Target, a bacterial nuclear transport factor 2 family protein: MADHDATQLIDAYCAAWSEPDPGRRREILGGVWADGGTYTDPNVHAVGLDDLLAHIGSVVARRPGARVVRTSRVDVHHGLARFAWQVVQADGTALPEGLDLAEFTGDGRIRRIVGFFGPLAKA

Starting nanobody (VHH), numbered sequentially rather than by an antibody scheme: QVQLVESGGGLVQPGGSLRLSCAASGFIFRIYVMNWVRQPPGKGLEWVSDITYAGGITTYADSVEGRFTIIRDNDKKMVYLQMTSLKTEDTAVYYCARGKLGVVIGGGRGNFDYEGQGTQVTVSS

In silico complex, binder last:
């Protein structure tokens, strides 16, 4: 997977979290999500597109006008990527940075996201 | 390289029809909102229409709604603009434009990162 292809897929993924309309959100996420792909963070584990869309829908409803923006480059090796992101609230306030790992299929879709919230703590 | 190549422009009489095509390459086409914009003689860019990723949702400027239809084919990486009931005020250079990722539909103006060379549409008696 070329770095610029992964960046496009991740930016579309973030756009889905930023899309308030459920129909549009399904269209963009469906364009990048692998059949049976999984999303996992400290609070939820979603399996498949419908499960993830239901989860995203609930999060977007709690944060009207918020956007998810990528805040780092996307580092890729062996079909795996890491990137940082922030929620930017409607009033422009950026929440603490999160960190995600993504796994891609050979045909250029996301089959797995694992996310962590907040900056890395120093030892 | 991102490339957008428009075609299908020409001279047409008022009330006529024309179909514009846009061939896309160099990017993951299916994940971008695609747009048509136009530049009338001596004026700035004017947003015309956009279409979402799978093609299920379309929006139009008030001036063209009901007369123009935007269509996409993700397999062929093509965007089309089917124009009917053309008026002299539709005379413009028409550009195919790729929306920036994260852009909300209907916000059109200034939210593009690439556009093609354009194709001239002239509506005249």
């Amino acid at each position: 997977m070329a770095d610029h292809d992964a960046t496009q897929l991740i930016d579309a993924y973030c756009a889905a979290w930023s899309e308030p309309d459920p129909g549009r959100r399904r269209e963009i996420l469906g364009g990048v999500w692998a059949d049976g792909g999984t999303y996992t963070d400290p609070n939820v584990h979603a399996v498949g597109l419908d499960d993830l869309l239901a989860h995203i829908g609930s999060v977007v409803a709690r944060r009207p006008g918020a956007r998810v923006v990528r805040t780092s480059r996307v580092d890729v090796h062996h079909g795996l990527a890491r990137f940082a992101w922030q929620v930017v609230q409607a009033d422009g306030t950026a929440l603490p940075e999160g960190l995600d790992l993504a796994e891609f299929t050979g045909d250029g879709r996301i089959r797995r996201i694992v996310g962590f919230f907040g900056p890395l703590a120093k030892a | 390289q991102v490339q957008l190549v428009e075609s299908g422009g020409g001279l047409v009489q008022p009330g006529g029809s024309l179909r514009l095509s846009c061939a896309a390459s160099g990017f993951i086409f299916r994940i971008y909102v695609m747009n048509w914009v136009r530049q009338p003689p001596g004026k700035g860019l004017e947003w015309v229409s956009d279409i979402t990723y799978a093609g299920g949702i379309t929006t139009y400027a008030d001036s063209v709604e009901g007369r123009f239809t935007i269509i996409r084919d993700n397999d062929k990486k093509m965007v089309y603009l089917q124009m009917t009931s053309l008026k002299t005020e539709d005379t413009a250079v028409y550009y195919c434009a790729r929306g920036k990722l994260g852009v909300v539909i209907g916000g059109g103006r200034g939210n593009f990162d690439y556009e093609g060379q354009g194709t001239q549409v002239t509506v005249s008696s």

All structures and binding effects here are computational predictions, with no experimental measurements behind them.

## Round 1: I57R

The I57R substitution in the binder's CDR2 is predicted to enhance affinity. I57 rests against target G23 and R24, whereas R57 forms a salt bridge with target D21. That charge pairing plausibly outweighs the cost of bringing the arginine close to the like charge of target R24. The gain comes despite two losses elsewhere: binder Y32 stops packing against target Q8, and binder A54 gives up its backbone hydrogen bond to target E27. I57R becomes the baseline.

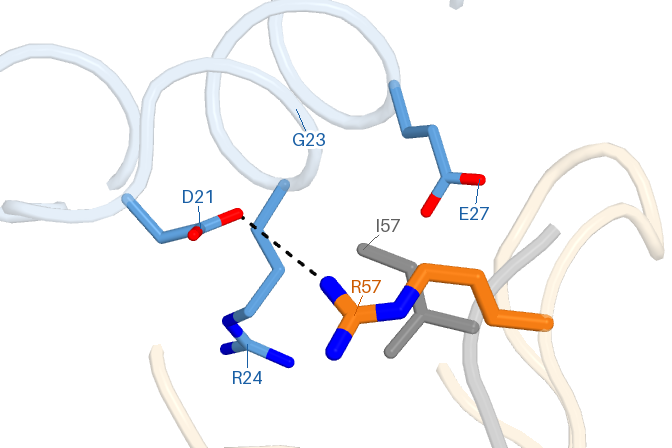
I57R near target D21, G23, R24 and E27, with the old side chain in gray, the new one in orange and the target's residues in blue. Throughout, dashed lines are the polar contacts of just the one model drawn; the text counts only contacts that most of the models share.

## Round 2: L101H

If L101H is applied to the binder's CDR3, predicted binding goes down. L101 lies against Q8 on the target's N-terminal helix. H101 hydrogen-bonds to the backbone of target Q8 and A12 and contacts D11 and A12, while binder R57 picks up a salt bridge with target E27.

These added contacts do not explain the decline. One possibility is that histidine pays more to shed its water than the new bonds return, a cost that leucine largely avoids. The baseline keeps L101.

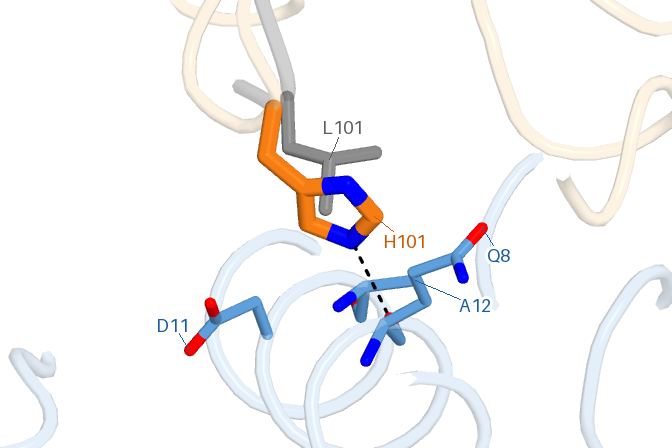
L101H beside target Q8, D11 and A12.

## Round 3: R30Q+I105Y

The R30Q+I105Y variant is modelled to bind far less strongly than the baseline. Binder R30, in CDR1, hydrogen-bonds to the backbone of target G31 and G108, linking a helix to a strand despite the nearby positive charge of target R109. Binder I105, in CDR3, leans on target R24.

The variant cannot be placed reliably on the target, so its contacts are unknown. Glutamine may be too short to span the two backbone sites, or tyrosine too bulky for its position, and this round cannot separate the two effects. Neither substitution is kept.

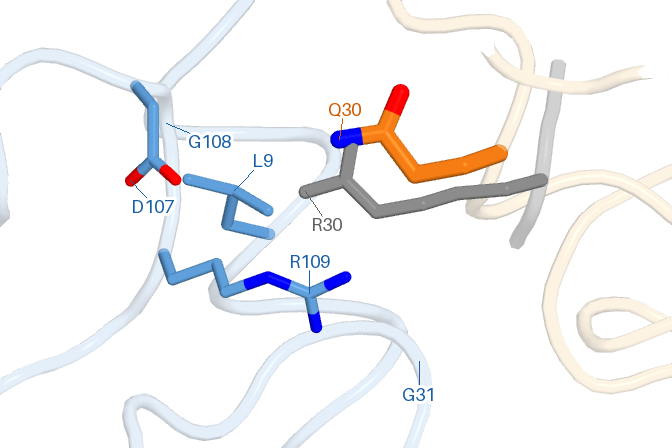
R30Q with target L9, G31, D107, G108 and R109.

## Round 4: R30K

R30K is computed to be a strongly affinity-reducing change. No dependable binding arrangement emerges to show what becomes of the hydrogen bonds to target G31 and G108. Lysine preserves the positive charge and much of the length, so charge alone appears insufficient. Arginine's flat guanidinium group spreads its hydrogen-bond donors over three nitrogens, which probably suits two separate backbone carbonyls better than lysine's single amine does. R30 stays.

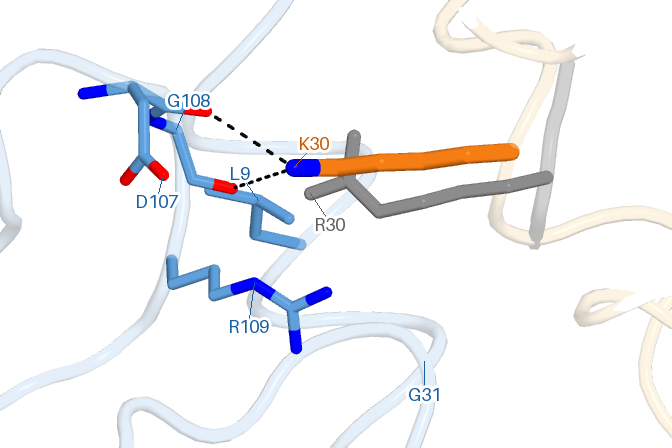
R30K with target L9, G31 and D107 through R109.

## Round 5: R30T

With R30T in the binder, binding is expected to fall sharply. The modelled complex is too uncertain to assign contacts to T30. Threonine can donate a hydrogen bond, but its hydroxyl sits close to its own main chain and is unlikely to reach the target backbone at G31 and G108 as arginine does. The baseline is unchanged.

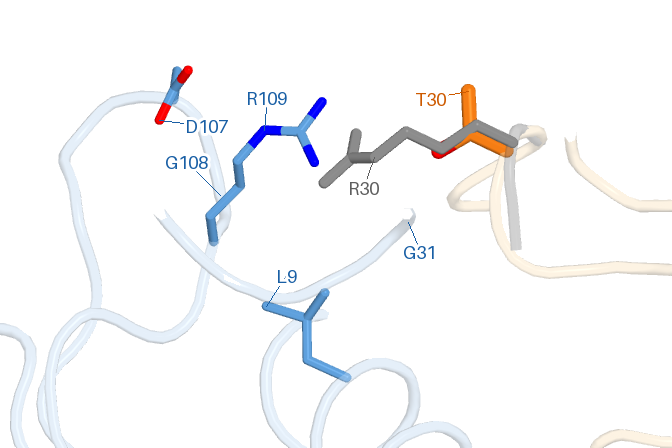
R30T, with the variant laid onto the earlier design's pose, near target L9, G31, D107, G108 and R109.

## Round 6: Y53G+A54T

The Y53G+A54T variant is predicted to bind more strongly than the baseline. In the baseline's CDR2, Y53 lies against the target's helical residues E27 and I28, and A54 has no consistent partner. Afterwards the contact moves one position along the loop: G53 makes no stable contact, while T54 both touches target E27 and hydrogen-bonds to it.

A threonine hydroxyl is a good partner for a carboxylate, and glycine may give the loop the room and flexibility to present it. Because the substitutions arrive together, neither can take the credit alone. Both join I57R in the baseline.

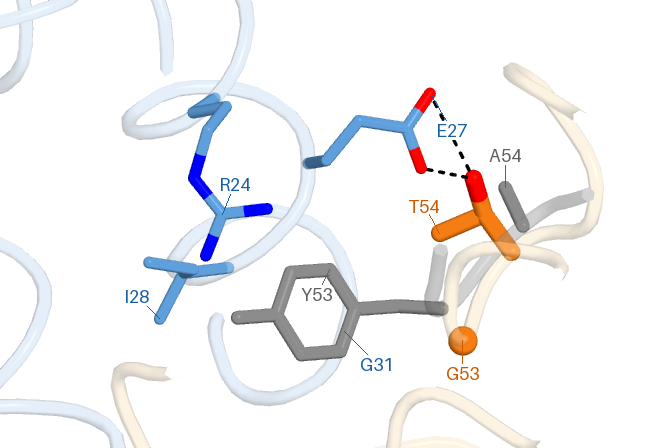
Y53G+A54T beside target R24, E27, I28 and G31.

## Round 7: R30T

On the baseline with the revised CDR2, R30T is predicted to reduce affinity greatly. Binder R30 still bonds to the backbone of target G31 and G108 here, and it also rests against target R109. The threonine variant again has no trustworthy placement. The new contacts at target E27 apparently cannot make up for losing the arginine, so R30 is retained.

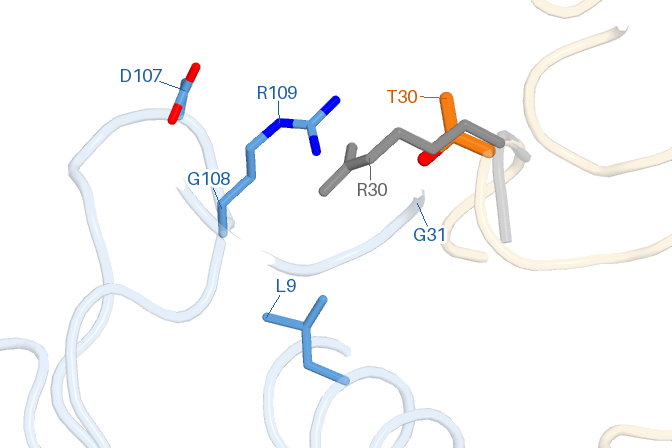
R30T among target L9, G31, D107, G108 and R109.

## Round 8: L101G

Applying L101G sends computed binding steeply down. In this baseline, binder L101 covers target D11 and A12. Glycine has no side chain to put there and makes no lasting contact, and the hydrogen bond from binder Y32 to target Q8 also disappears.

Taken with the smaller loss for histidine, this suggests that position 101 needs bulk against the helix and prefers it nonpolar. Glycine may also loosen CDR3, making the loop more costly to order on binding. L101 remains.

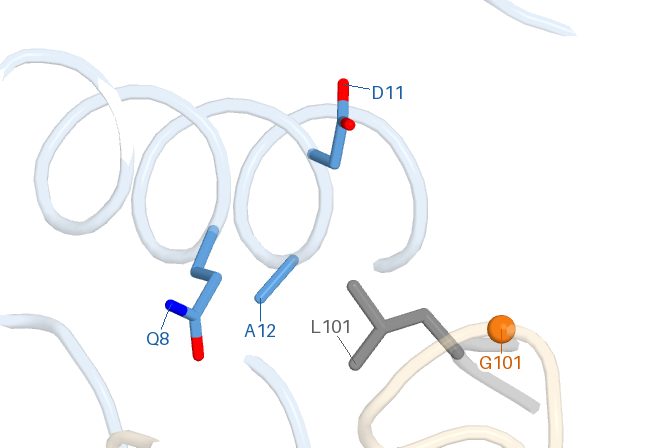
L101G facing target Q8, D11 and A12.

## Round 9: G102P

The G102P variant is expected to bind less strongly than the baseline. Binder G102, in CDR3, only grazes target A15, while P102 sits against it. The fuller contact does not account for the result. Proline restricts backbone angles and removes an amide hydrogen, so it may disfavor the loop shape that glycine allows. G102 is kept.

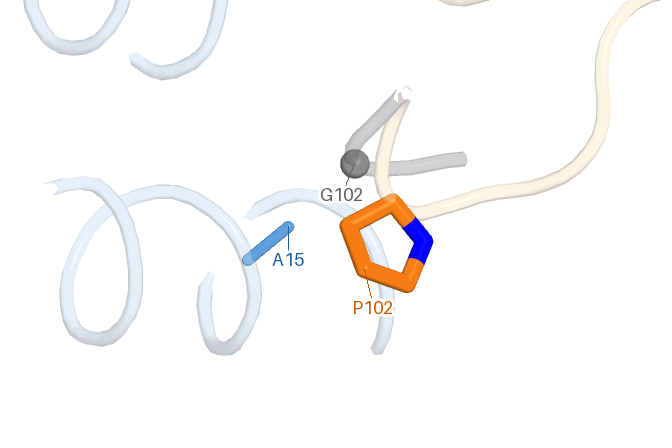
G102P next to target A15.

## Round 10: I28L+V103I

I28L+V103I is modelled as a large loss of affinity. Binder I28, in CDR1, fits against target D5, Q8 and L9 and makes a backbone hydrogen bond to Q8. L28 keeps that bond and the packing with Q8 and L9, but loses D5. Binder position 103 has no persistent target contact as either valine or isoleucine. Elsewhere, the salt bridge from binder R57 to target D21 is lost.

These are modest contact changes for so large a drop. Isoleucine's branching may fit the helix better than leucine's, or the larger residue at 103 may disturb CDR3 indirectly. Neither effect is isolated, and the pair is dropped.

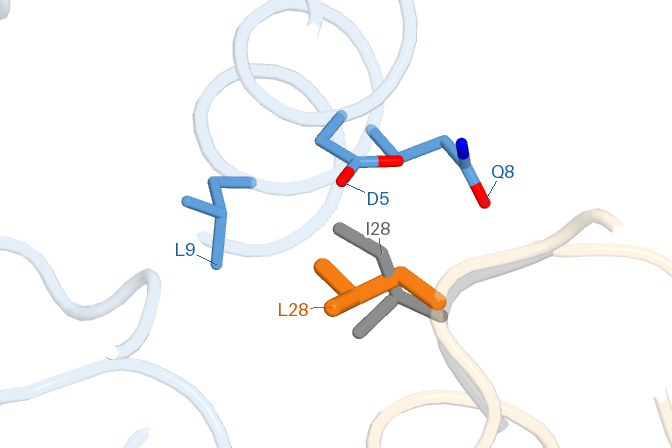
Binder I28L against target D5, Q8 and L9.

## Round 11: R30E

If the binder carries R30E, predicted binding drops a long way. The variant yields no credible pose from which to read contacts. Binder R30 sits near target R109, so a charge reversal could in principle turn repulsion into attraction. However, a glutamate carboxylate cannot donate hydrogen bonds to the backbone carbonyls of target G31 and G108. Those bonds seem to matter more than the neighboring charge, and the baseline keeps R30.

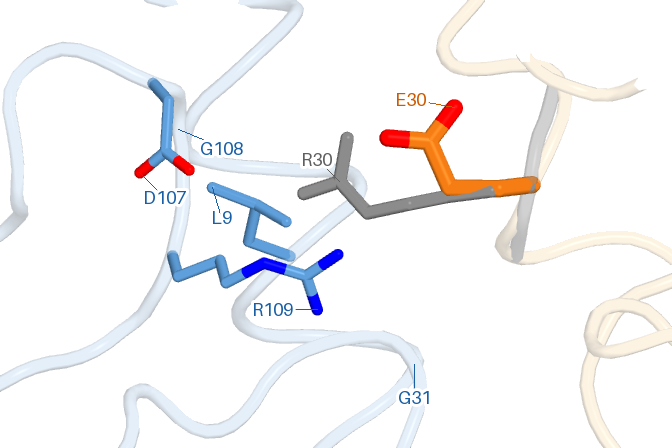
R30E, with the variant laid onto the earlier design's pose, near target L9, G31, D107, G108 and R109.

## Round 12: G55F+V104A

The G55F+V104A variant is computed to bind more strongly than the baseline. Binder G55 only brushes target E27, whereas F55 lies against target R26 and E27 and forms a backbone hydrogen bond to E27. Although both target residues are charged, their side chains have nonpolar stems that an aromatic ring can cover. In CDR3, shortening V104 to alanine removes its contact with target R24.

The rest of CDR2 adjusts too. Binder T54 exchanges its earlier hydrogen bond to target E27 for one made by its own backbone, and adds bonds to the backbone of target E27 and G31. Binder R57 loses its salt bridge with target D21. The new contacts cluster around F55, though this round alone cannot divide the credit. Both substitutions enter the baseline.

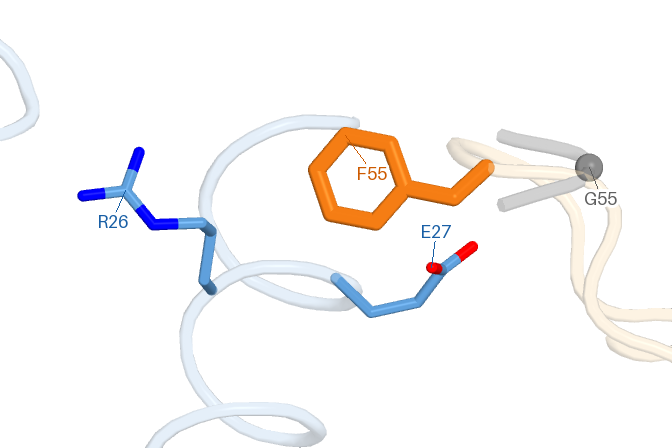
G55F beside target R26 and E27.

## Round 13: I28S+G102Y

I28S+G102Y is predicted to be a severely affinity-reducing change. In the baseline, binder I28 contacts target D5, Q8 and L9, and binder G102 just reaches target A15. The variant's position on the target is too uncertain to describe. Serine would remove most of the nonpolar surface at 28, and tyrosine could crowd the helix or reshape the loop at 102. Either or both may be responsible, and neither is carried forward.

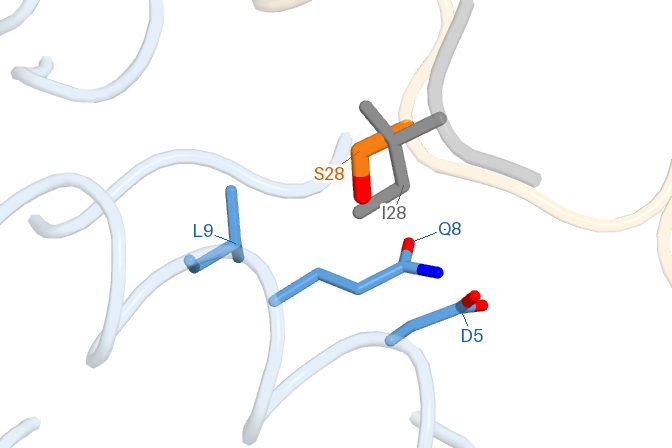
Binder I28S with target D5, Q8 and L9.

## Round 14: R30Y

When R30Y is applied, modelled binding falls far below the baseline. The binder adopts a different pose, with Y30 against target D11 in place of arginine's contacts with target G31, G108 and R109. Tyrosine is large and can donate a hydrogen bond, but its rigid ring and single hydroxyl seem unable to reproduce arginine's link between helix and strand. R30 stays in place.

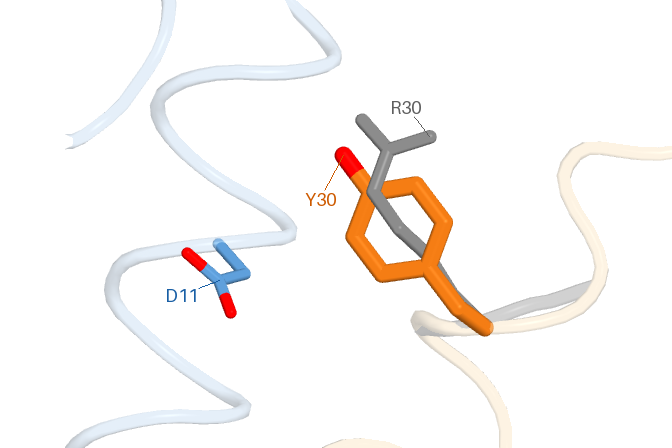
R30Y near target D11, with the old binder laid onto the new pose.

## Round 15: A104V

The A104V variant is predicted to bind more strongly than the baseline. Binder A104 has no stable contact, while the restored valine nestles against target R24, E27 and I28. Binder T54 also gains a contact with target G30. Valine's two extra methyl groups probably fill space along the helix that alanine leaves open.

A104V is kept. The result differs from the baseline entering round 12 only by G55F, so the combined gain of those two rounds can be assigned to the phenylalanine.

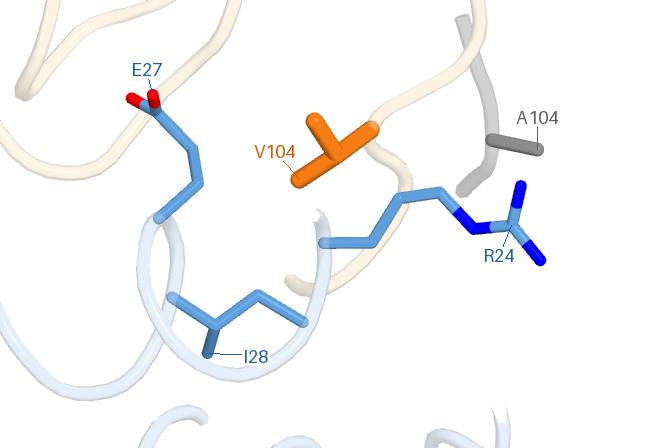
A104V against target R24, E27 and I28.

## What the predictions favor

The best design carries Y53G+A54T+G55F+I57R. It is predicted to bind far better than the starting nanobody, and its interface is modelled with confidence.

Final sequence: QVQLVESGGGLVQPGGSLRLSCAASGFIFRIYVMNWVRQPPGKGLEWVSDITGTFGRTTYADSVEGRFTIIRDNDKKMVYLQMTSLKTEDTAVYYCARGKLGVVIGGGRGNFDYEGQGTQVTVSS

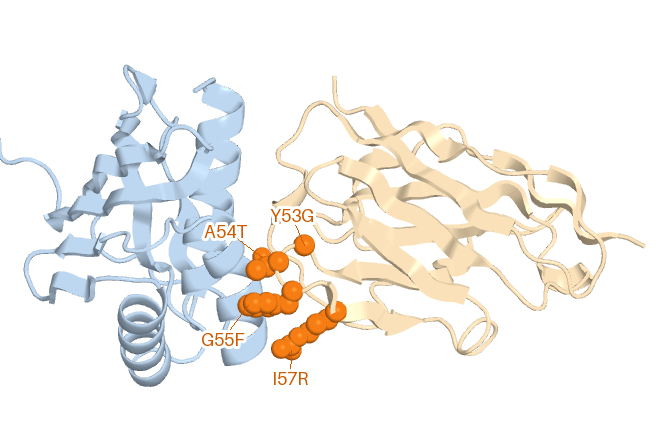
The whole final complex, with the target in pale blue, the binder in pale orange and the side chains that differ from the start as orange spheres.

The clearest preference is for arginine at binder position 30, bonded to the backbone of target G31 and G108. Lysine, threonine, glutamate and tyrosine each bring a large predicted loss, as does glutamine paired with I105Y. The nearby like charge of target R109 appears to be a tolerable price.

Along the target's N-terminal helix, the predictions favor branched nonpolar side chains at binder I28 and L101, with binder I31 and Y32 also engaging target Q8. The evidence is direct for L101, where histidine and glycine both fare worse, and less certain for I28, which changes only in pairs. At binder position 102, glycine is preferred to proline.

Around target E27, they favor a CDR2 that combines hydrogen bonds from T52, G53 and T54 with an aromatic ring at F55, while CDR3 supplies valine rather than alanine at 104. Arginine at 57 helps when introduced, but its salt bridge is absent from the final model, so its continuing value is uncertain.

The predictions argue against replacing binder R30, trimming the nonpolar side chains at 101 and 104, or judging a substitution by added contacts alone: L101H and G102P both gain contacts and still lose predicted affinity.